Biochemist: The target is a carboxypeptidase regulatory-like domain-containing protein from Pseudomonadota: MSTPKRPLFCALTVSALLLTPMSSMGESALTTQGSASASLQLRIIIPPVMRVMENSHPQLLDTSVGGEASAEQRLVVQSNMKRGFCVSLRRAAPQLGAWDLQTTPQSGVQLSALPDGYRVCGTRPGHYTLVLQHRFAISERHIEALRWPVQTDISAI

The starting binder is a nanobody: EVQLLESGGGEVQPGGSLRLSCAASGFTVSNNWMSWYRQAPGKQREWVSYISRRGETGYAESVKGRFTISRDNAKNTLYLQMSSLRAEDTAVYYCAKAVSDPALTDRGHYNGVWGQGTLVTVKP

Computed backbone of the complex, before any changes:
Amino acid sequence: MSTPKRPLFCALTVSALLLTPMSSMGESALTTQGSASASLQLRIIIPPVMRVMENSHPQLLDTSVGGEASAEQRLVVQSNMKRGFCVSLRRAAPQLGAWDLQTTPQSGVQLSALPDGYRVCGTRPGHYTLVLQHRFAISERHIEALRWPVQTDISAI
Amino acid sequence: EVQLLESGGGEVQPGGSLRLSCAASGFTVSNNWMSWYRQAPGKQREWVSYISRRGETGYAESVKGRFTISRDNAKNTLYLQMSSLRAEDTAVYYCAKAVSDPALTDRGHYNGVWGQGTLVTVKP
């Protein structure tokens, strides 16, 4: 009757697989495979584009009558941003009081008031023509003309 | 058709009060920026007060604290409550509905539809 002892313990080099630097492999794999996958399909990758094609408004407001002024601002925006874009309109002159903004109703365009101005958002890719009807209250000091008092900025959502 | 009909003018002693009314038709007062203007004899038309679509109000310094603009949406009517009237308040008072003028090229200015006016006379 043989009693062979075989205390052979397998070296657990395989258990080090769970301790491999998964973060570095996962990080590089995500960035590399994503880009390479797109190019291997022989497809044109269209970069994000968001461009103001036109921002026309008066350079000066006539305040000679006092109290009030109105103006039209025309913004043309081209965007391929999937989530859309927003245009911020902010007070840029201390002489402004009340500020009323209207735009023609338009599919995929949302106008909202902010404490310091307005926001106009386009919710999908497209070519947008935004006609903005401004009305301003102007402080009592009679200034013959006021430099355009709206700061206009665009951002992606 | 847009129409504005001012009323409530008349003669009053210094320190007296009047309330001007502007009955509107063809549009909704609460959906529009509304204003009062006045014109004294031989003078240019002068801004008096506004009320914005959101109900914000403002006044010329010469009338601040004495005049109050308001509106009644149920009656579609704009008001100017005038108190502590002075001789220099003597004028024809006009109600105005603001409009934009798309023909402006390089300057913004006030355009409006006007009523015929109502005369306020403050006599000593």

Where do they meet?

Structural biologist: Mostly on target strands carrying Asp62, Glu68, Ala98, Asp100 and Arg135, plus the loop from Val65 to Gly67. All three nanobody CDR loops and some framework take part. Numbering is sequential along each chain. The structures and binding effects are all computed and would need confirming by experiment.

Biochemist: What does Arg53Leu+Pro102His do to the binder?

Structural biologist: Predicted affinity rises, making this the current lead. In CDR2, Leu53 gives up arginine's salt bridge to target Asp100, but still lies against Asp100 and Gln102 and adds a backbone hydrogen bond to Asp100. CDR3 position 102 only grazes the target with either residue. The binder shifts, and its Tyr37 gains a hydrogen bond to target Glu68. That repositioning may explain the gain, though neither edit is isolated.

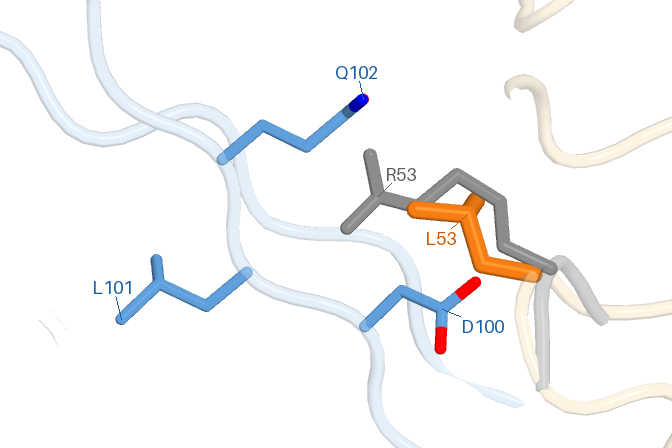
Arg53Leu, with the old side chain gray, the new one orange, and target Asp100, Leu101 and Gln102 blue. Here and below, any dashes link polar atoms that lie close in one sampled model; the discussion ignores those that don't recur across predictions.

Biochemist: And Trp33Lys+Ser100Trp?

Structural biologist: It ranks far lower, with no reliable placement. CDR1's Trp33 normally hydrogen-bonds to target Glu68 and covers a patch including Ala98, Arg135 and Phe136. Slender lysine probably cannot replace that ring, and tryptophan at CDR3 position 100 may crowd the interface.

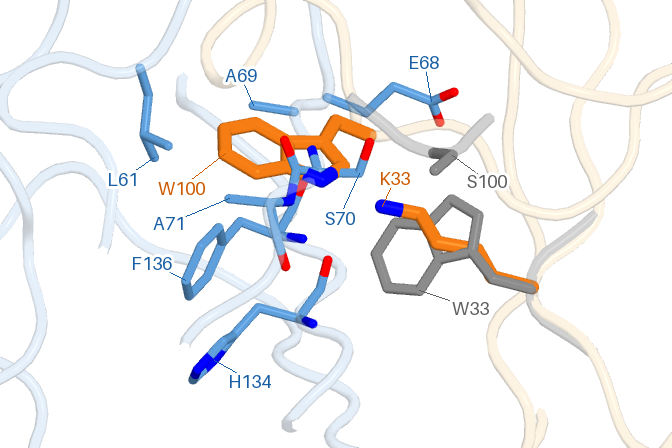
Trp33Lys+Ser100Trp overlaid on the lead's pose, near target Glu68, Ser70 and Phe136.

Biochemist: What about Ser35Ile+Tyr50Ile?

Structural biologist: The modelled interaction gets much weaker. Isoleucine cannot make Ser35's side-chain hydrogen bond to target Glu68. The binder sits differently, with CDR2 position 50 leaving target Ala98 and Ala137 for Ala113 and Leu114.

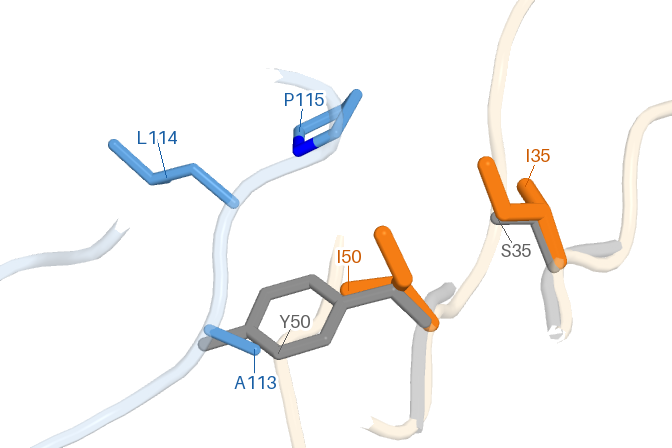
Ser35Ile+Tyr50Ile near target Ala113 and Leu114, with the old binder overlaid on the new pose.

Biochemist: And Ser35Ile+Tyr50Phe?

Structural biologist: Predicted affinity falls sharply, and no convincing complex forms. Phenylalanine keeps the ring that meets target Ala98 and Ala137, so suspicion falls on the shared Ser35Ile, although both variants also remove Tyr50's hydroxyl.

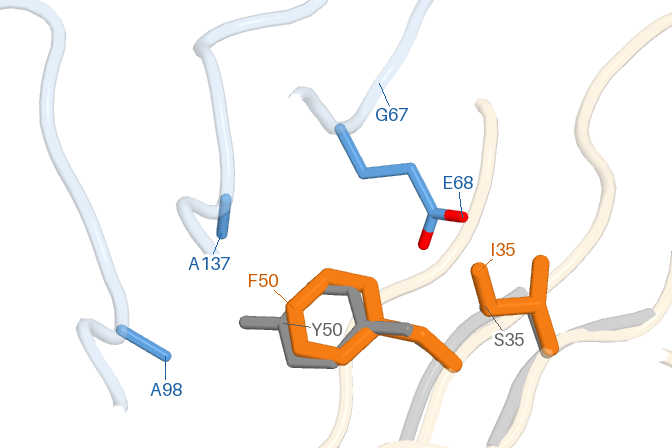
Ser35Ile+Tyr50Phe overlaid on the lead's pose, near target Glu68, Ala98 and Ala137.

Biochemist: How does Tyr50Met+Ser52Gly fare?

Structural biologist: It ranks higher and becomes the current lead. Met50 still covers target Ala98 and Ala137, so a ring appears unnecessary there. Gly52, like serine, only brushes target Asp100. The binder resettles, and its Glu56 hydrogen-bonds to the backbone of target Trp99. Either flexible replacement might allow that adjustment.

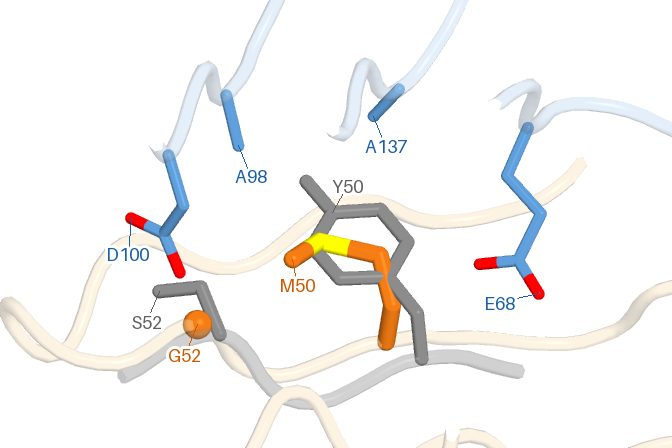
Tyr50Met+Ser52Gly beside target Ala98, Asp100 and Ala137.

Biochemist: What happens with His109Arg+Tyr110Phe?

Structural biologist: The modelled interaction gets stronger, and both edits carry forward. In the previous lead, these CDR3 residues hardly engage the target. Now Arg109 forms a salt bridge with target Asp62 and pairs backbones with Ser70, while Phe110 rests against target Glu68. With the accompanying shift, binder Gly108 pairs backbones with target Leu60 and Asp62. Arginine's reach and charge plausibly help, but the credit belongs to the pair.

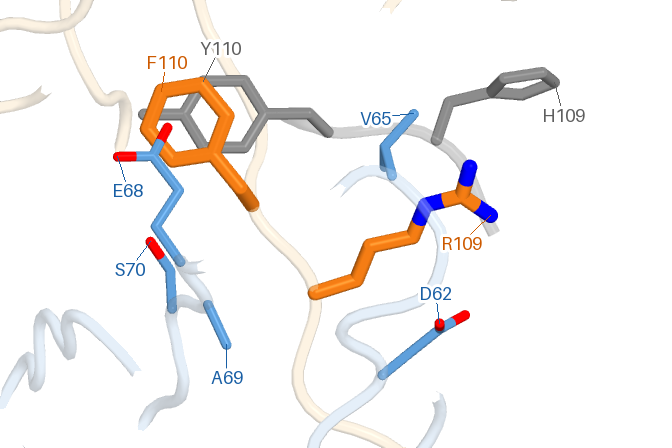
His109Arg+Tyr110Phe near target Asp62, Glu68 and Ser70, with the old binder overlaid on the new pose.

Biochemist: And Glu56Leu+Asp106Trp?

Structural biologist: That is expected to be a much weaker binder. In the current lead, Glu56 touches target Ala98, and Asp106 pairs backbones with target Gln59 and Leu60. The variant docks differently, with Leu56 near target Tyr118 and Trp106 near target Pro94. The added hydrophobic surface may favor this other arrangement.

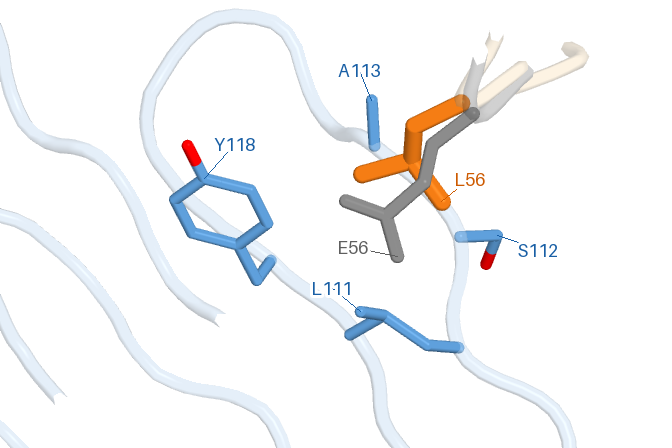
Glu56Leu near target Leu111, Ala113 and Tyr118, with the old binder overlaid on the new pose.

Biochemist: What about Trp33Tyr+Asp106Ser?

Structural biologist: It ranks far lower and cannot be placed with confidence. Tyrosine is aromatic, but probably cannot both cover Trp33's patch and reproduce its hydrogen bond to target Glu68. Binder position 106 bonds through its backbone, which serine could preserve.

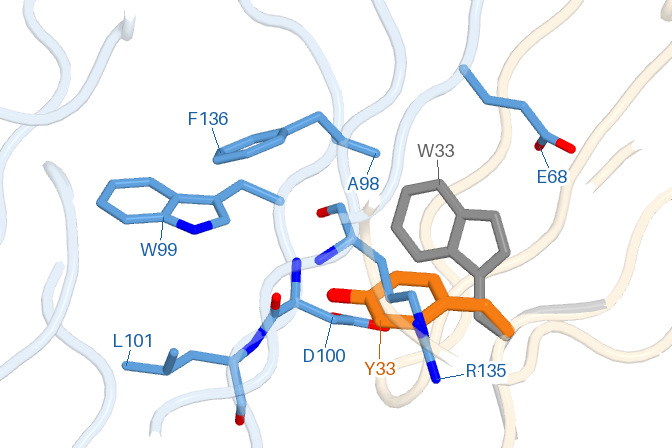
Trp33Tyr overlaid on the lead's pose, near target Glu68, Trp99 and Arg135.

Biochemist: And Ser100Arg+Leu104Ile?

Structural biologist: Predicted affinity is essentially unchanged, so the current lead stays. Arg100 gains a salt bridge to target Glu72, but Ile104 loses leucine's contact with that residue, and binder Arg109 loses its bridge to target Asp62. Gains and losses may cancel.

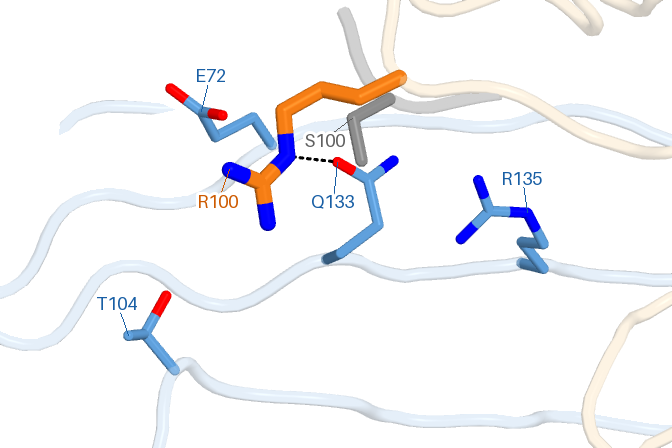
Ser100Arg beside target Glu72, Gln133 and Arg135.

Biochemist: How does Arg107Met+Gly108Met compare?

Structural biologist: The modelled interaction gets far weaker, leaving no dependable pose. In the current lead, Arg107 leans on target Leu60 while Gly108 bonds to the target backbone. A side chain at 108 could obstruct that close approach.

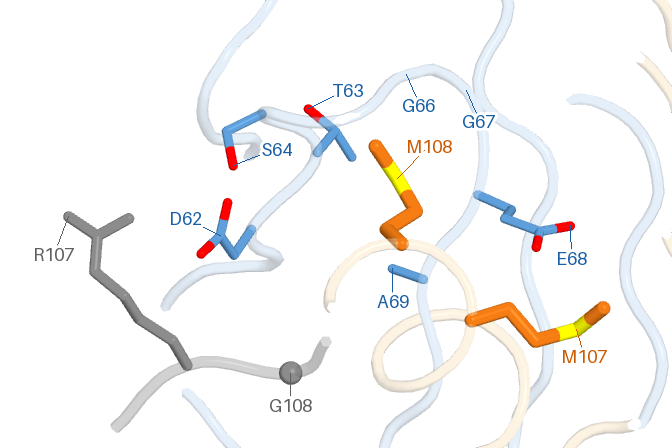
Arg107Met+Gly108Met overlaid on the lead's pose, near target Asp62, Thr63 and Glu68.

Biochemist: And Asp106Leu+Arg109Asn?

Structural biologist: Predicted affinity falls steeply, and the binder's position is uncertain. Neutral asparagine cannot keep Arg109's salt bridge to target Asp62, and Leu106 might also disturb CDR3's backbone pairing.

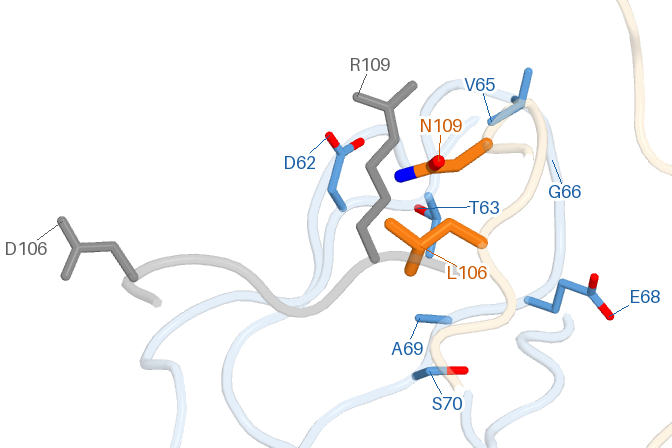
Asp106Leu+Arg109Asn overlaid on the lead's pose, near target Asp62, Glu68 and Ser70.

Biochemist: What about Glu56Ser+Arg109Asn?

Structural biologist: This also ranks far lower. Ser56 still touches target Ala98, but Asn109 loses arginine's hold on target Asp62 and Ser70. The binder shifts, and its Trp47 and Arg54 lose hydrogen bonds. Arg109Asn, shared with the preceding variant, is the likelier cause.

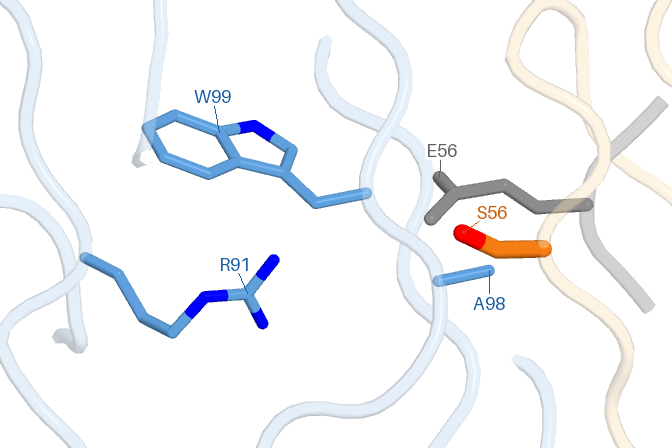
Glu56Ser beside target Arg91, Ala98 and Trp99.

Biochemist: And Asp106Ser+Arg107His?

Structural biologist: It ranks about level and is not carried forward. Ser106 keeps the backbone bond to target Gln59, though not Leu60, and His107 still leans on target Leu60. This tolerance points toward Trp33Tyr, and more tentatively Gly108Met, as the damaging edits in those earlier pairs.

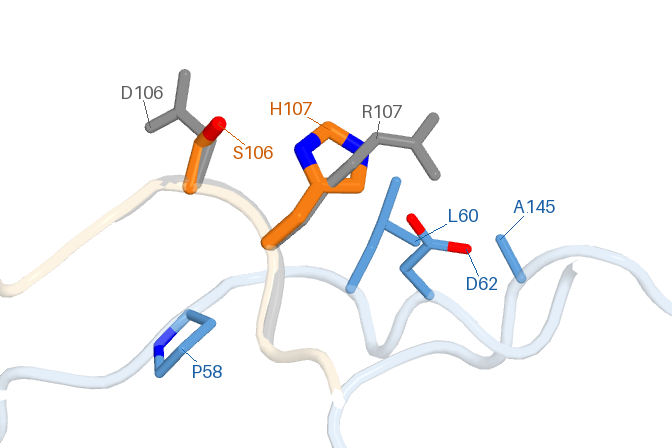
Asp106Ser+Arg107His beside target Pro58, Leu60 and Asp62.

Biochemist: What does Ser35Arg+Leu53Arg do?

Structural biologist: It is expected to be a far weaker binder, despite new salt bridges from Arg35 to target Glu68 and Arg53 to target Asp100. Arg35 approaches the positively charged target Arg135, and binder Trp33 and Tyr37 lose their hydrogen bonds to Glu68. Replacing small serine probably disrupts that network, though restoring Arg53 may also cost something.

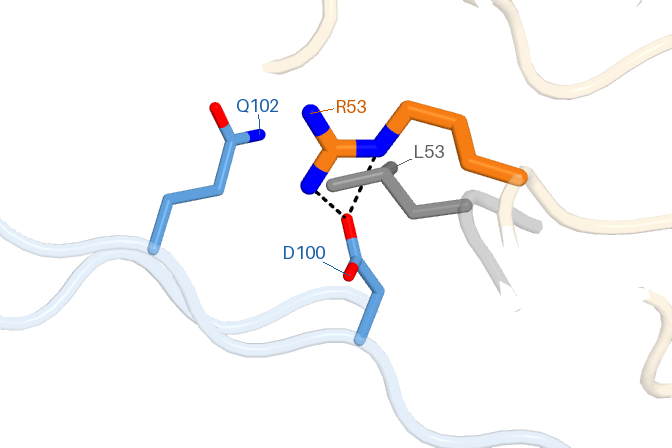
Leu53Arg beside target Asp100 and Gln102.

Biochemist: And Trp33Ser+Ser35Asp?

Structural biologist: Predicted affinity falls a long way, and no trustworthy arrangement emerges. Ser33 lacks tryptophan's broad surface, while Asp35 would put negative charge beside target Glu68. Either could be responsible.

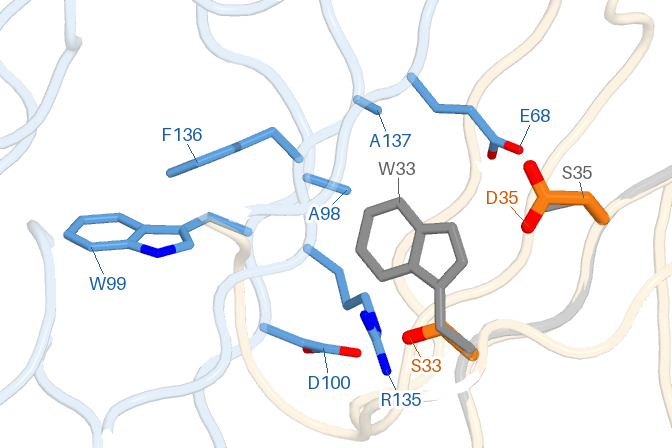
Trp33Ser+Ser35Asp overlaid on the lead's pose, near target Glu68, Arg135 and Phe136.

Biochemist: How about Ala98Pro+Asn111Ser?

Structural biologist: The modelled interaction stays about as strong, and the current lead stands. In CDR3, Pro98 touches target Arg135 as alanine does, although binder Val99 loses its backbone hydrogen bond there. Position 111 has little contact either way.

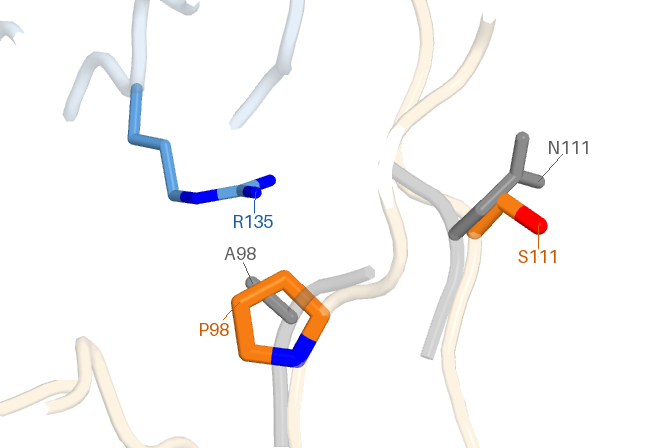
Ala98Pro+Asn111Ser with target Arg135.

Biochemist: Which design ranks highest overall?

Structural biologist: The one combining Arg53Leu+Pro102His, Tyr50Met+Ser52Gly and His109Arg+Tyr110Phe, which ranks far above the start and has a confidently predicted interface: EVQLLESGGGEVQPGGSLRLSCAASGFTVSNNWMSWYRQAPGKQREWVSMIGLRGETGYAESVKGRFTISRDNAKNTLYLQMSSLRAEDTAVYYCAKAVSDHALTDRGRFNGVWGQGTLVTVKP

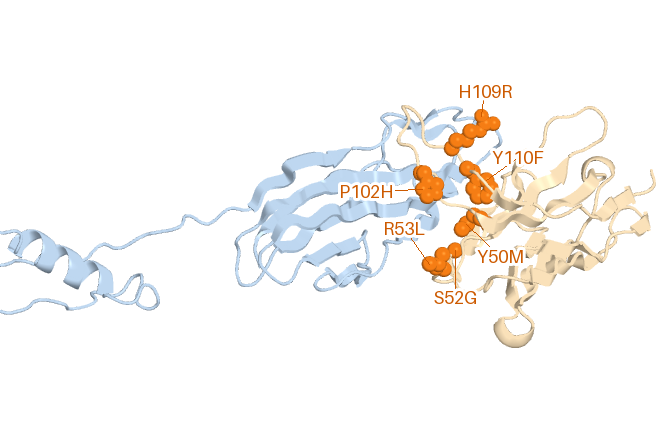
The whole final complex, with the target pale blue, the binder pale orange, and side chains differing from the start as orange spheres.

Biochemist: So what does this target want from a binder?

Structural biologist: The predictions favor surrounding target Glu68 with neutral hydrogen-bond donors: binder Trp33, Ser35, Tyr37 and Trp47. Position 33 appears to need tryptophan's broad ring, and 35 a small polar side chain. In CDR2, they favor methionine at 50 over target Ala98 and Ala137, accompanied by Gly52, and leucine at 53 against target Asp100 and Gln102.

In CDR3, they favor backbone pairing along target Gln59, Leu60 and Asp62, with glycine at 108, arginine at 109 reaching target Asp62, and phenylalanine at 110 against target Glu68. Binder positions 98, 100, 104, 106, 107 and 111 tolerate certain replacements without predicted gain.

Because the edits come in pairs, individual preferences remain inferences. Still, the predictions argue against replacing Trp33, adding bulk or charge at 35, enlarging Gly108, removing Arg109's charge, or putting large hydrophobic residues at 106. Extra salt bridges bring no predicted benefit here when they come at the cost of established contacts.